The surface this binder covered on FAD synthase from Pelagibacter was a patch of short helices and neighbouring loops, with leucines lying among asparagines, a tyrosine and exposed backbone groups. The binder was a helical minibinder of 64 residues. All structures and effects on binding came from computer prediction, and none was measured.

Target sequence: MNSILLIGNFDGIHVGHQKLFKLAKRYKKKFKLKIGVITFEPVPKMYFNKKLKNFRIYNLNQKKFLIQKLGVDFIITKKFDKNFSKIKYFSFIRNILYKKLRPKFIFVSNNFRFGNKREGDVKKLIKSEKDFCYKIINPRPLIFKNRIISSTYIRKLLSKGNLNYANKLL

Starting binder: DRFRRIAERVVRRAIREVGLSPSDAIQLYRGFLQLLRTGEEPTDLTKKQRRLFRRYKRRVLREL

Each trial changed the best binder so far, called the parent sequence. Trial 1 put phenylalanine in place of Tyr29, on the binder's second helix. The tyrosine lay against target Leu163, Asn164 and Asn167 and hydrogen-bonded to Asn164. Against the parent sequence, the variant was predicted to bind more weakly. Phenylalanine kept all three packing partners but lost the hydrogen bond, so the missing hydroxyl was the likely cost.

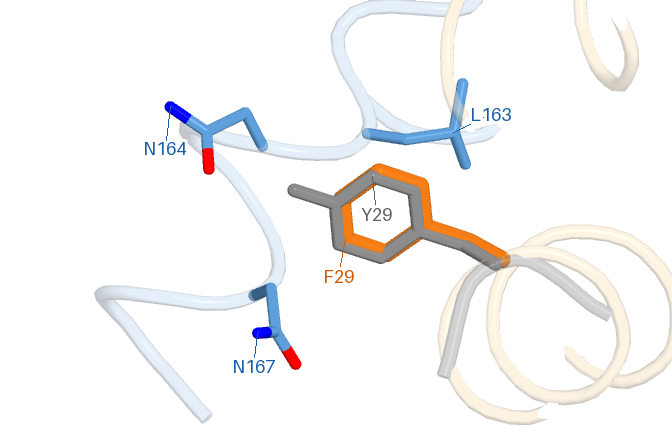
Phenylalanine (orange) in place of Tyr29 (gray), with target Leu163, Asn164 and Asn167 in blue. Each close-up shows one of several predicted models, with close polar atoms joined by dashes; some don't hold up in repeat predictions, and the text doesn't count them.

Trial 2 combined tyrosine in place of Phe3, on the binder's first helix, with glutamate in place of Arg54, on its third. Neither old residue had a steady contact with the target. With these swaps the modelled interaction was reinforced, and both were carried forward. The new residues made no steady contact either, so the contacts did not explain the gain, and neither swap could be credited alone.

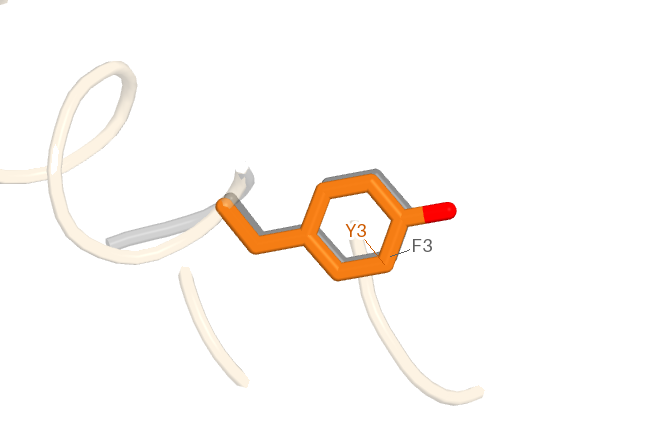
Tyrosine in place of Phe3, with no target residue near enough to draw.

Trial 3 tried valine in place of Arg30, a second-helix residue that hydrogen-bonded to target Tyr58 and Asn167 and leaned on the latter. This binder was expected to hold the target far less avidly. Valine only grazed Asn167, and binder Pro22 lost its contact with target Ile57. A short, nonpolar side chain could replace neither hydrogen bond, which probably accounted for much of the drop.

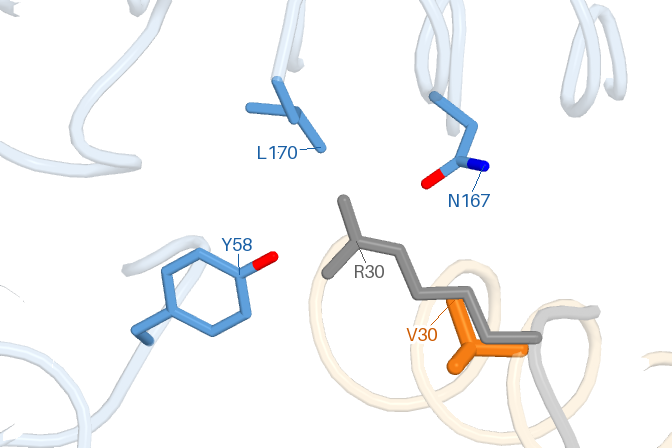
Valine in place of Arg30, near target Tyr58, Asn167 and Leu170.

Trial 4 placed two swaps on the second helix, glutamine in place of Ser23 and threonine in place of Ile26. The serine hydrogen-bonded to the backbone of target Ile57, while the isoleucine rested on target Leu158, Asn167 and Leu170. The computed change in binding was a large decrease. No reliable placement of the binder emerged, so there were no new contacts to interpret and no way to divide the blame.

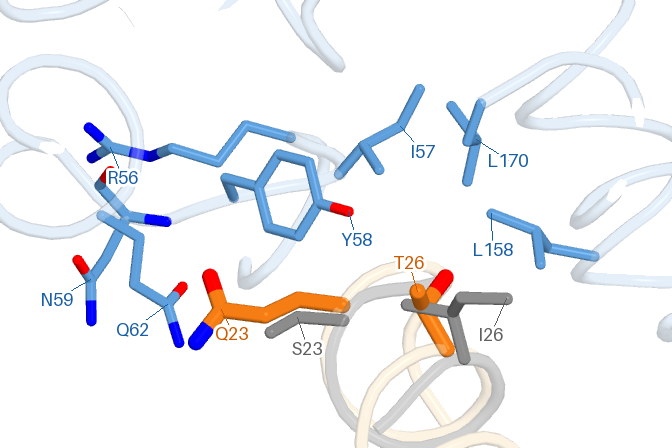
Glutamine in place of Ser23 and threonine in place of Ile26, with target residues including Ile57, Tyr58, Leu158 and Leu170.

Trial 5 put valine in place of Ile26, taking one carbon from the side chain that met target Leu158, Asn167 and Leu170. Predicted binding strength was far lower than for the parent sequence. Valine made only glancing contact with those three and with target Leu163. It was still hydrophobic, but apparently too short to fill the space between the leucines.

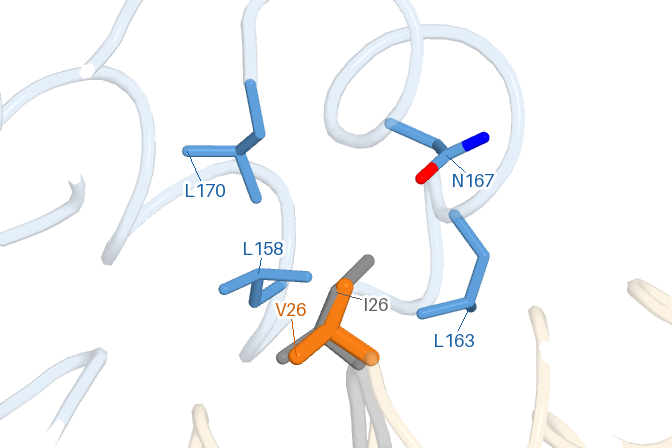
Valine in place of Ile26, among target Leu158, Leu163, Asn167 and Leu170.

Trial 6 used leucine in place of Ile26, presenting a differently branched side chain of equal size to target Leu158, Asn167 and Leu170. The binder ended up stronger in the prediction and became the parent sequence. Leucine kept both leucine contacts and traded Asn167 for target Tyr58, although binder Pro22 came off target Ile57. Branching farther from the backbone probably fitted this hydrophobic patch better, and leucine's greater liking for helices may have helped.

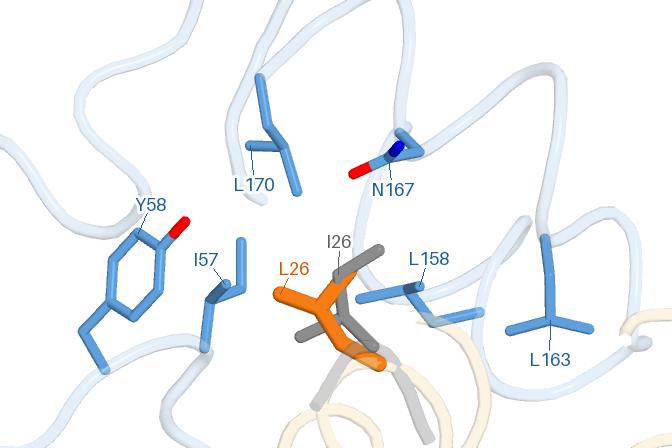
Leucine in place of Ile26, with target residues including Tyr58, Leu158, Asn167 and Leu170.

Trial 7 introduced histidine in place of Arg30, the hydrogen-bond partner of target Tyr58 and Asn167. Compared with the parent sequence, the variant was modelled as binding more weakly. Histidine retained only the bond to Asn167. Meanwhile binder Glu8 gained packing and a hydrogen bond with target Asn164 but stopped packing against target Leu163. As with valine, the likely problem was that arginine's length and multiple donors were needed to reach both partners.

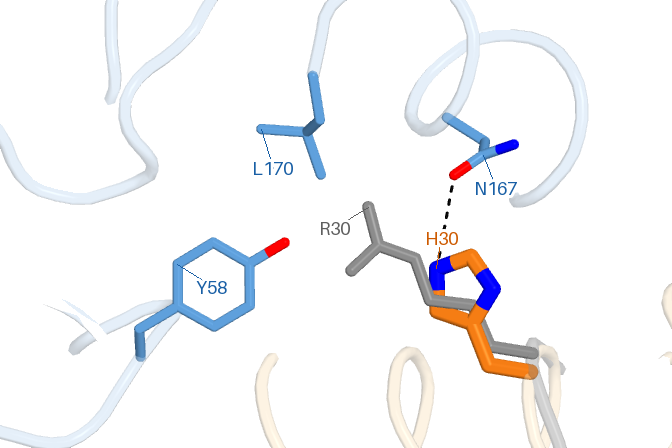
Histidine in place of Arg30, beside target Tyr58, Asn167 and Leu170.

Trial 8 put asparagine in place of Tyr29, whose ring covered target Leu163, Asn164 and Asn167 and whose hydroxyl bonded to Asn164. The swap badly undermined the predicted interaction. Asparagine touched Leu163 and hydrogen-bonded to Asn167 but no longer engaged Asn164. Binder Glu8 picked up packing and a hydrogen bond there, yet these seemed a poor substitute for a broad aromatic surface.

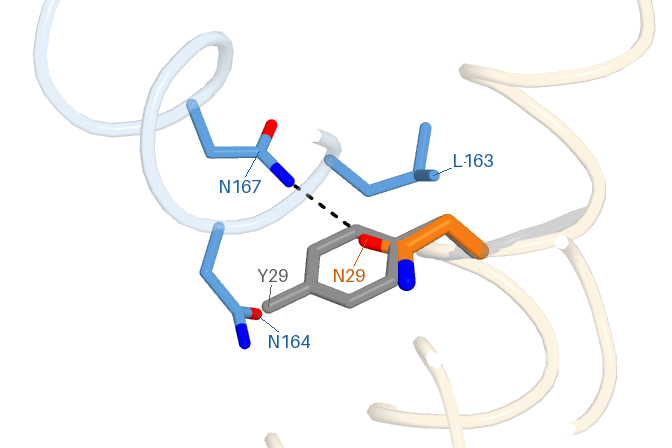
Asparagine in place of Tyr29, facing target Leu163, Asn164 and Asn167.

Trial 9 tried tyrosine in place of Ala25, a second-helix residue that just brushed target Leu158 and Leu163. The binder was expected to bind much less avidly. Its position on the target became uncertain, leaving no contacts to read. One possibility was that the alanine sat where the two proteins left no room for a ring.

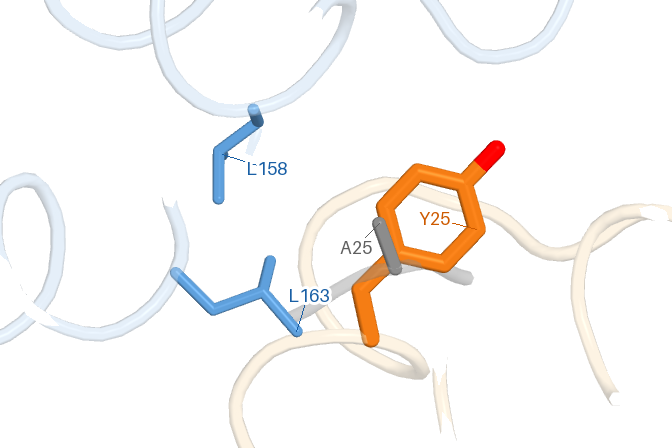
Tyrosine in place of Ala25, near target Leu158 and Leu163.

Trial 10 put tyrosine in place of Pro22, which sat at the start of the second helix against target Arg155 and Leu158. Computed binding showed a steep decrease. Tyrosine kept those partners and added target Asn54, Phe55 and Ser159, but binder Leu26 lost target Leu158 and gained Asn167. The bulky ring may have disturbed the central packing, and proline's aptitude for starting a helix was gone too.

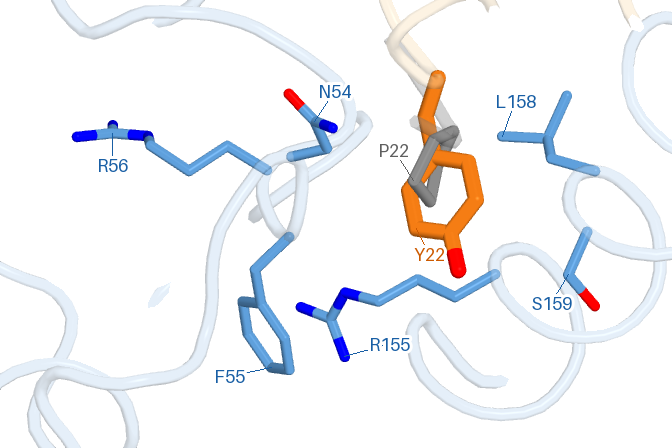
Tyrosine in place of Pro22, with target residues including Asn54, Phe55, Arg155, Leu158 and Ser159.

Trial 11 paired histidine in place of Arg4, on the first helix, with phenylalanine in place of Tyr29. The arginine lay against target Asn164, while the tyrosine bonded to that residue and covered it along with target Leu163 and Asn167. Predicted binding strength was about level with the parent sequence, which was retained. Both new residues preserved the packing, but the hydrogen bond disappeared. Either histidine offset the cost seen in trial 1, or the hydroxyl mattered less in this newer background.

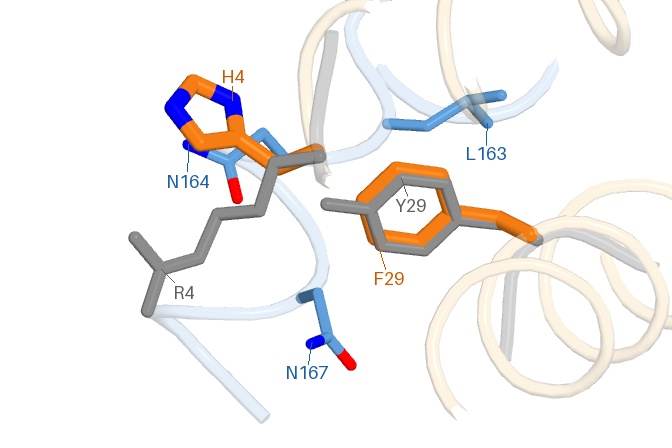
Histidine in place of Arg4 and phenylalanine in place of Tyr29, around target Leu163, Asn164 and Asn167.

Trial 12 used methionine in place of Leu26, which nestled against target Tyr58, Leu158 and Leu170. The binder ended up far weaker in the model. Methionine reached both leucines but exchanged Tyr58 for target Asn167. Isoleucine had those same partners, so the size of the loss may also have reflected the cost of holding a flexible, unbranched chain still.

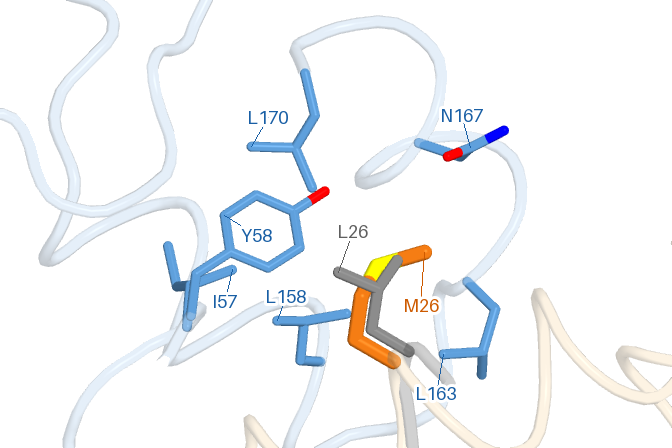
Methionine in place of Leu26, with target residues including Tyr58, Leu158, Asn167 and Leu170.

Trial 13 put glutamate in place of Val11, a first-helix residue resting on target Leu163. Next to the parent sequence, the variant was predicted to bind far more weakly. No trustworthy arrangement of the complex emerged. Pressing a charged carboxylate against a leucine would be unfavorable, which offered a plausible reason.

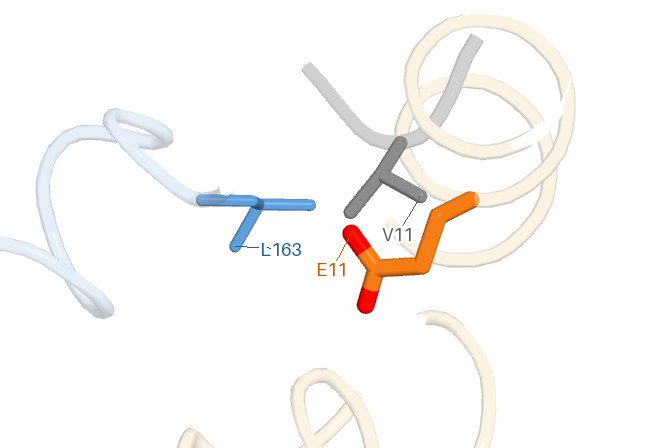
Glutamate in place of Val11, next to target Leu163.

Trial 14 tried phenylalanine in place of Arg4, which leaned on target Asn164. This swap reinforced the modelled interaction and joined the parent sequence. Phenylalanine met the same residue, so no new partner explained the gain. A flat, rigid ring may simply have covered the asparagine better than a mobile, charged chain did.

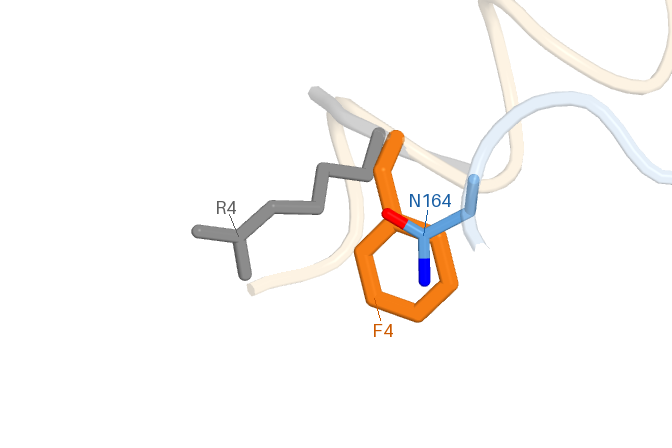
Phenylalanine in place of Arg4, beside target Asn164.

Trial 15 put asparagine in place of Pro22, the neighbour of target Arg155 and Leu158. The binder was expected to hold the target less avidly. Asparagine kept Leu158 and formed hydrogen bonds with target Asn54, involving the backbone of each residue, but lost Arg155. The new bonds apparently did not repay the loss of proline's compact, rigid ring.

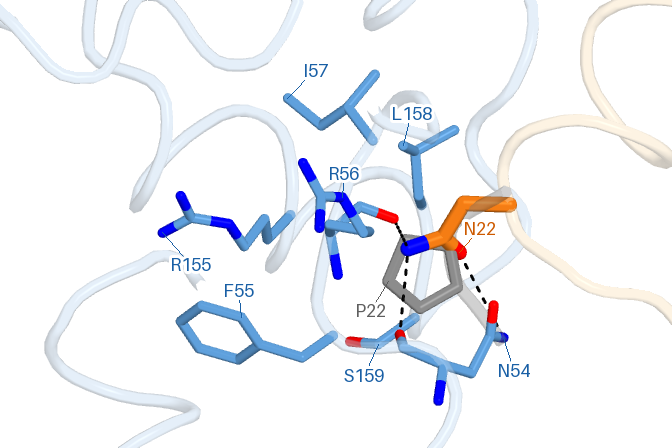
Asparagine in place of Pro22, with target residues including Asn54, Arg155 and Leu158.

Trial 16 combined leucine in place of Phe4 with aspartate in place of Glu8, both on the first helix. The phenylalanine covered target Asn164, and the glutamate hydrogen-bonded to the backbone of target Leu163 and Asn164 while lying against Leu163. The predicted effect on binding was a large decrease. Both new residues merely skimmed the target, and binder Arg12 lost its hydrogen bond to target Asn162. Shorter reach was a likely cause, though neither swap was tested alone.

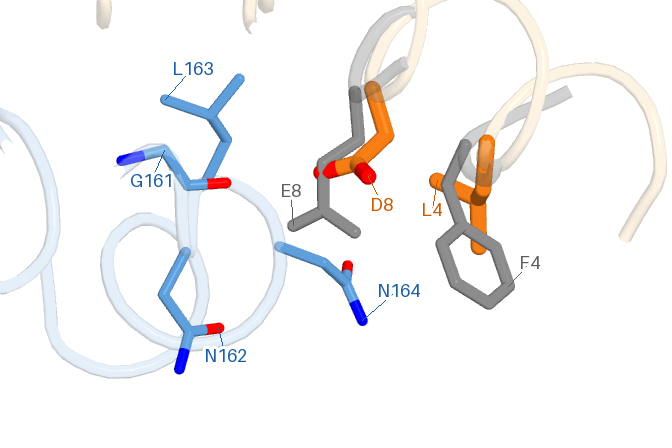
Leucine in place of Phe4 and aspartate in place of Glu8, along target Gly161, Asn162, Leu163 and Asn164.

Trial 17 paired serine in place of Glu8 with isoleucine in place of Val11. Both old residues touched target Leu163, and the glutamate bonded to the target backbone there and at Asn164. Computed binding strength was much lower than for the parent sequence. Isoleucine kept the Leu163 contact, but serine hardly reached it, and binder Arg12 again lost its bond to target Asn162. The missing backbone bonds were the natural suspect, although isoleucine's extra bulk could have contributed.

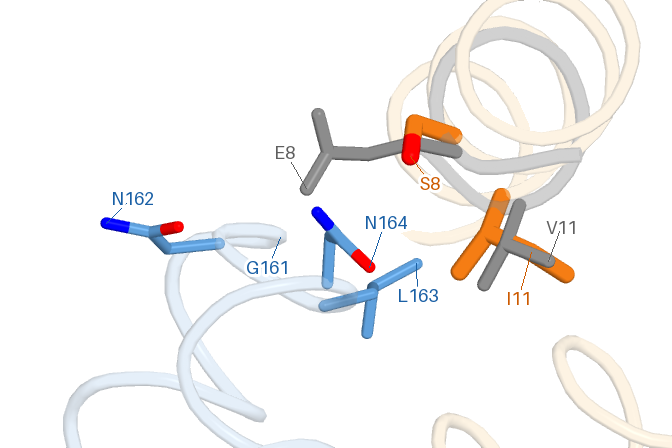
Serine in place of Glu8 and isoleucine in place of Val11, along target Gly161, Asn162, Leu163 and Asn164.

Trial 18 put phenylalanine in place of Val11, at its contact with target Leu163. The result was a much weaker binder in the prediction. Despite its size, the ring scarcely touched Leu163, while binder Pro22 and Arg30 gained contacts with target Ser159 and Asn167, respectively. The ring probably could not fit where valine had sat.

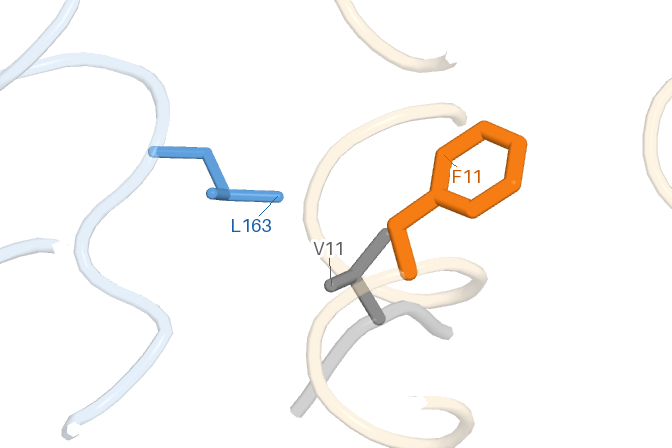
Phenylalanine in place of Val11, near target Leu163.

Trial 19 combined alanine in place of Leu26 with serine in place of Tyr29. The leucine met target Tyr58, Leu158 and Leu170, and the tyrosine met target Leu163, Asn164 and Asn167. Together the swaps severely undermined the predicted interaction. The binder settled in a different orientation, with alanine against target Ser159 and serine touching Leu158 and Leu163 and bonding to the Leu158 backbone. Removing both large side chains probably took away what had held the second helix in position.

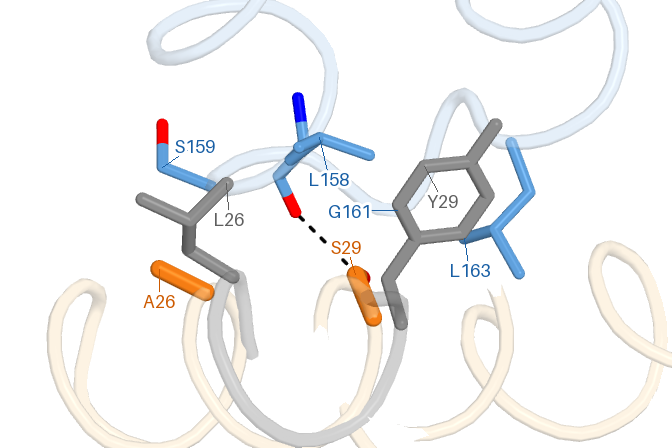
Alanine in place of Leu26 and serine in place of Tyr29, with the old binder laid onto the new pose beside target Leu158, Ser159, Gly161 and Leu163.

The best design overall came from trial 14 and was predicted to bind far better than the start. It carried tyrosine in place of Phe3, phenylalanine in place of Arg4, leucine in place of Ile26 and glutamate in place of Arg54.

Final binder: DRYFRIAERVVRRAIREVGLSPSDALQLYRGFLQLLRTGEEPTDLTKKQRRLFERYKRRVLREL

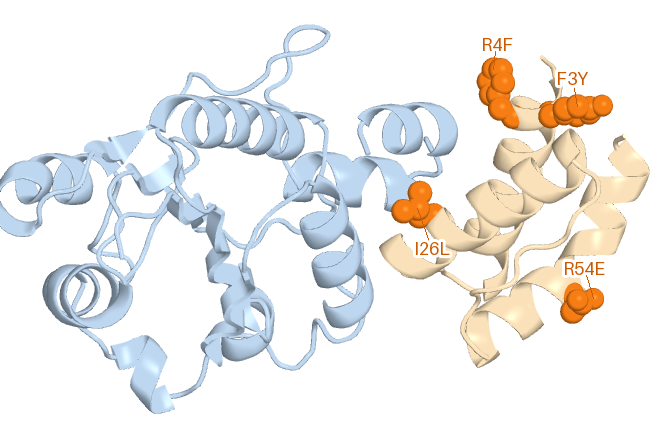
The whole final complex, with the target pale blue, the binder pale orange and the side chains that differ from the start as orange spheres.

On the binder's second helix, the predictions favored leucine at position 26 against target Tyr58, Leu158 and Leu170, and an aromatic ring at 29 over target Leu163, Asn164 and Asn167, with tyrosine the safer choice. They also favored arginine at 30 to bridge target Tyr58 and Asn167, proline at 22 and a small residue at 25. On the first helix, they preferred phenylalanine at 4 against target Asn164 and valine at 11 against target Leu163. Glutamate at 8 seemed valuable for reaching the target backbone, though it was only changed in paired swaps, and binder Arg12 bonded to target Gly161 and Asn162 but was never varied. The things to avoid were shortening the side chains that carried these contacts, putting a flexible chain at 26 or a charge at 11, and adding bulky rings at 11, 22 or 25.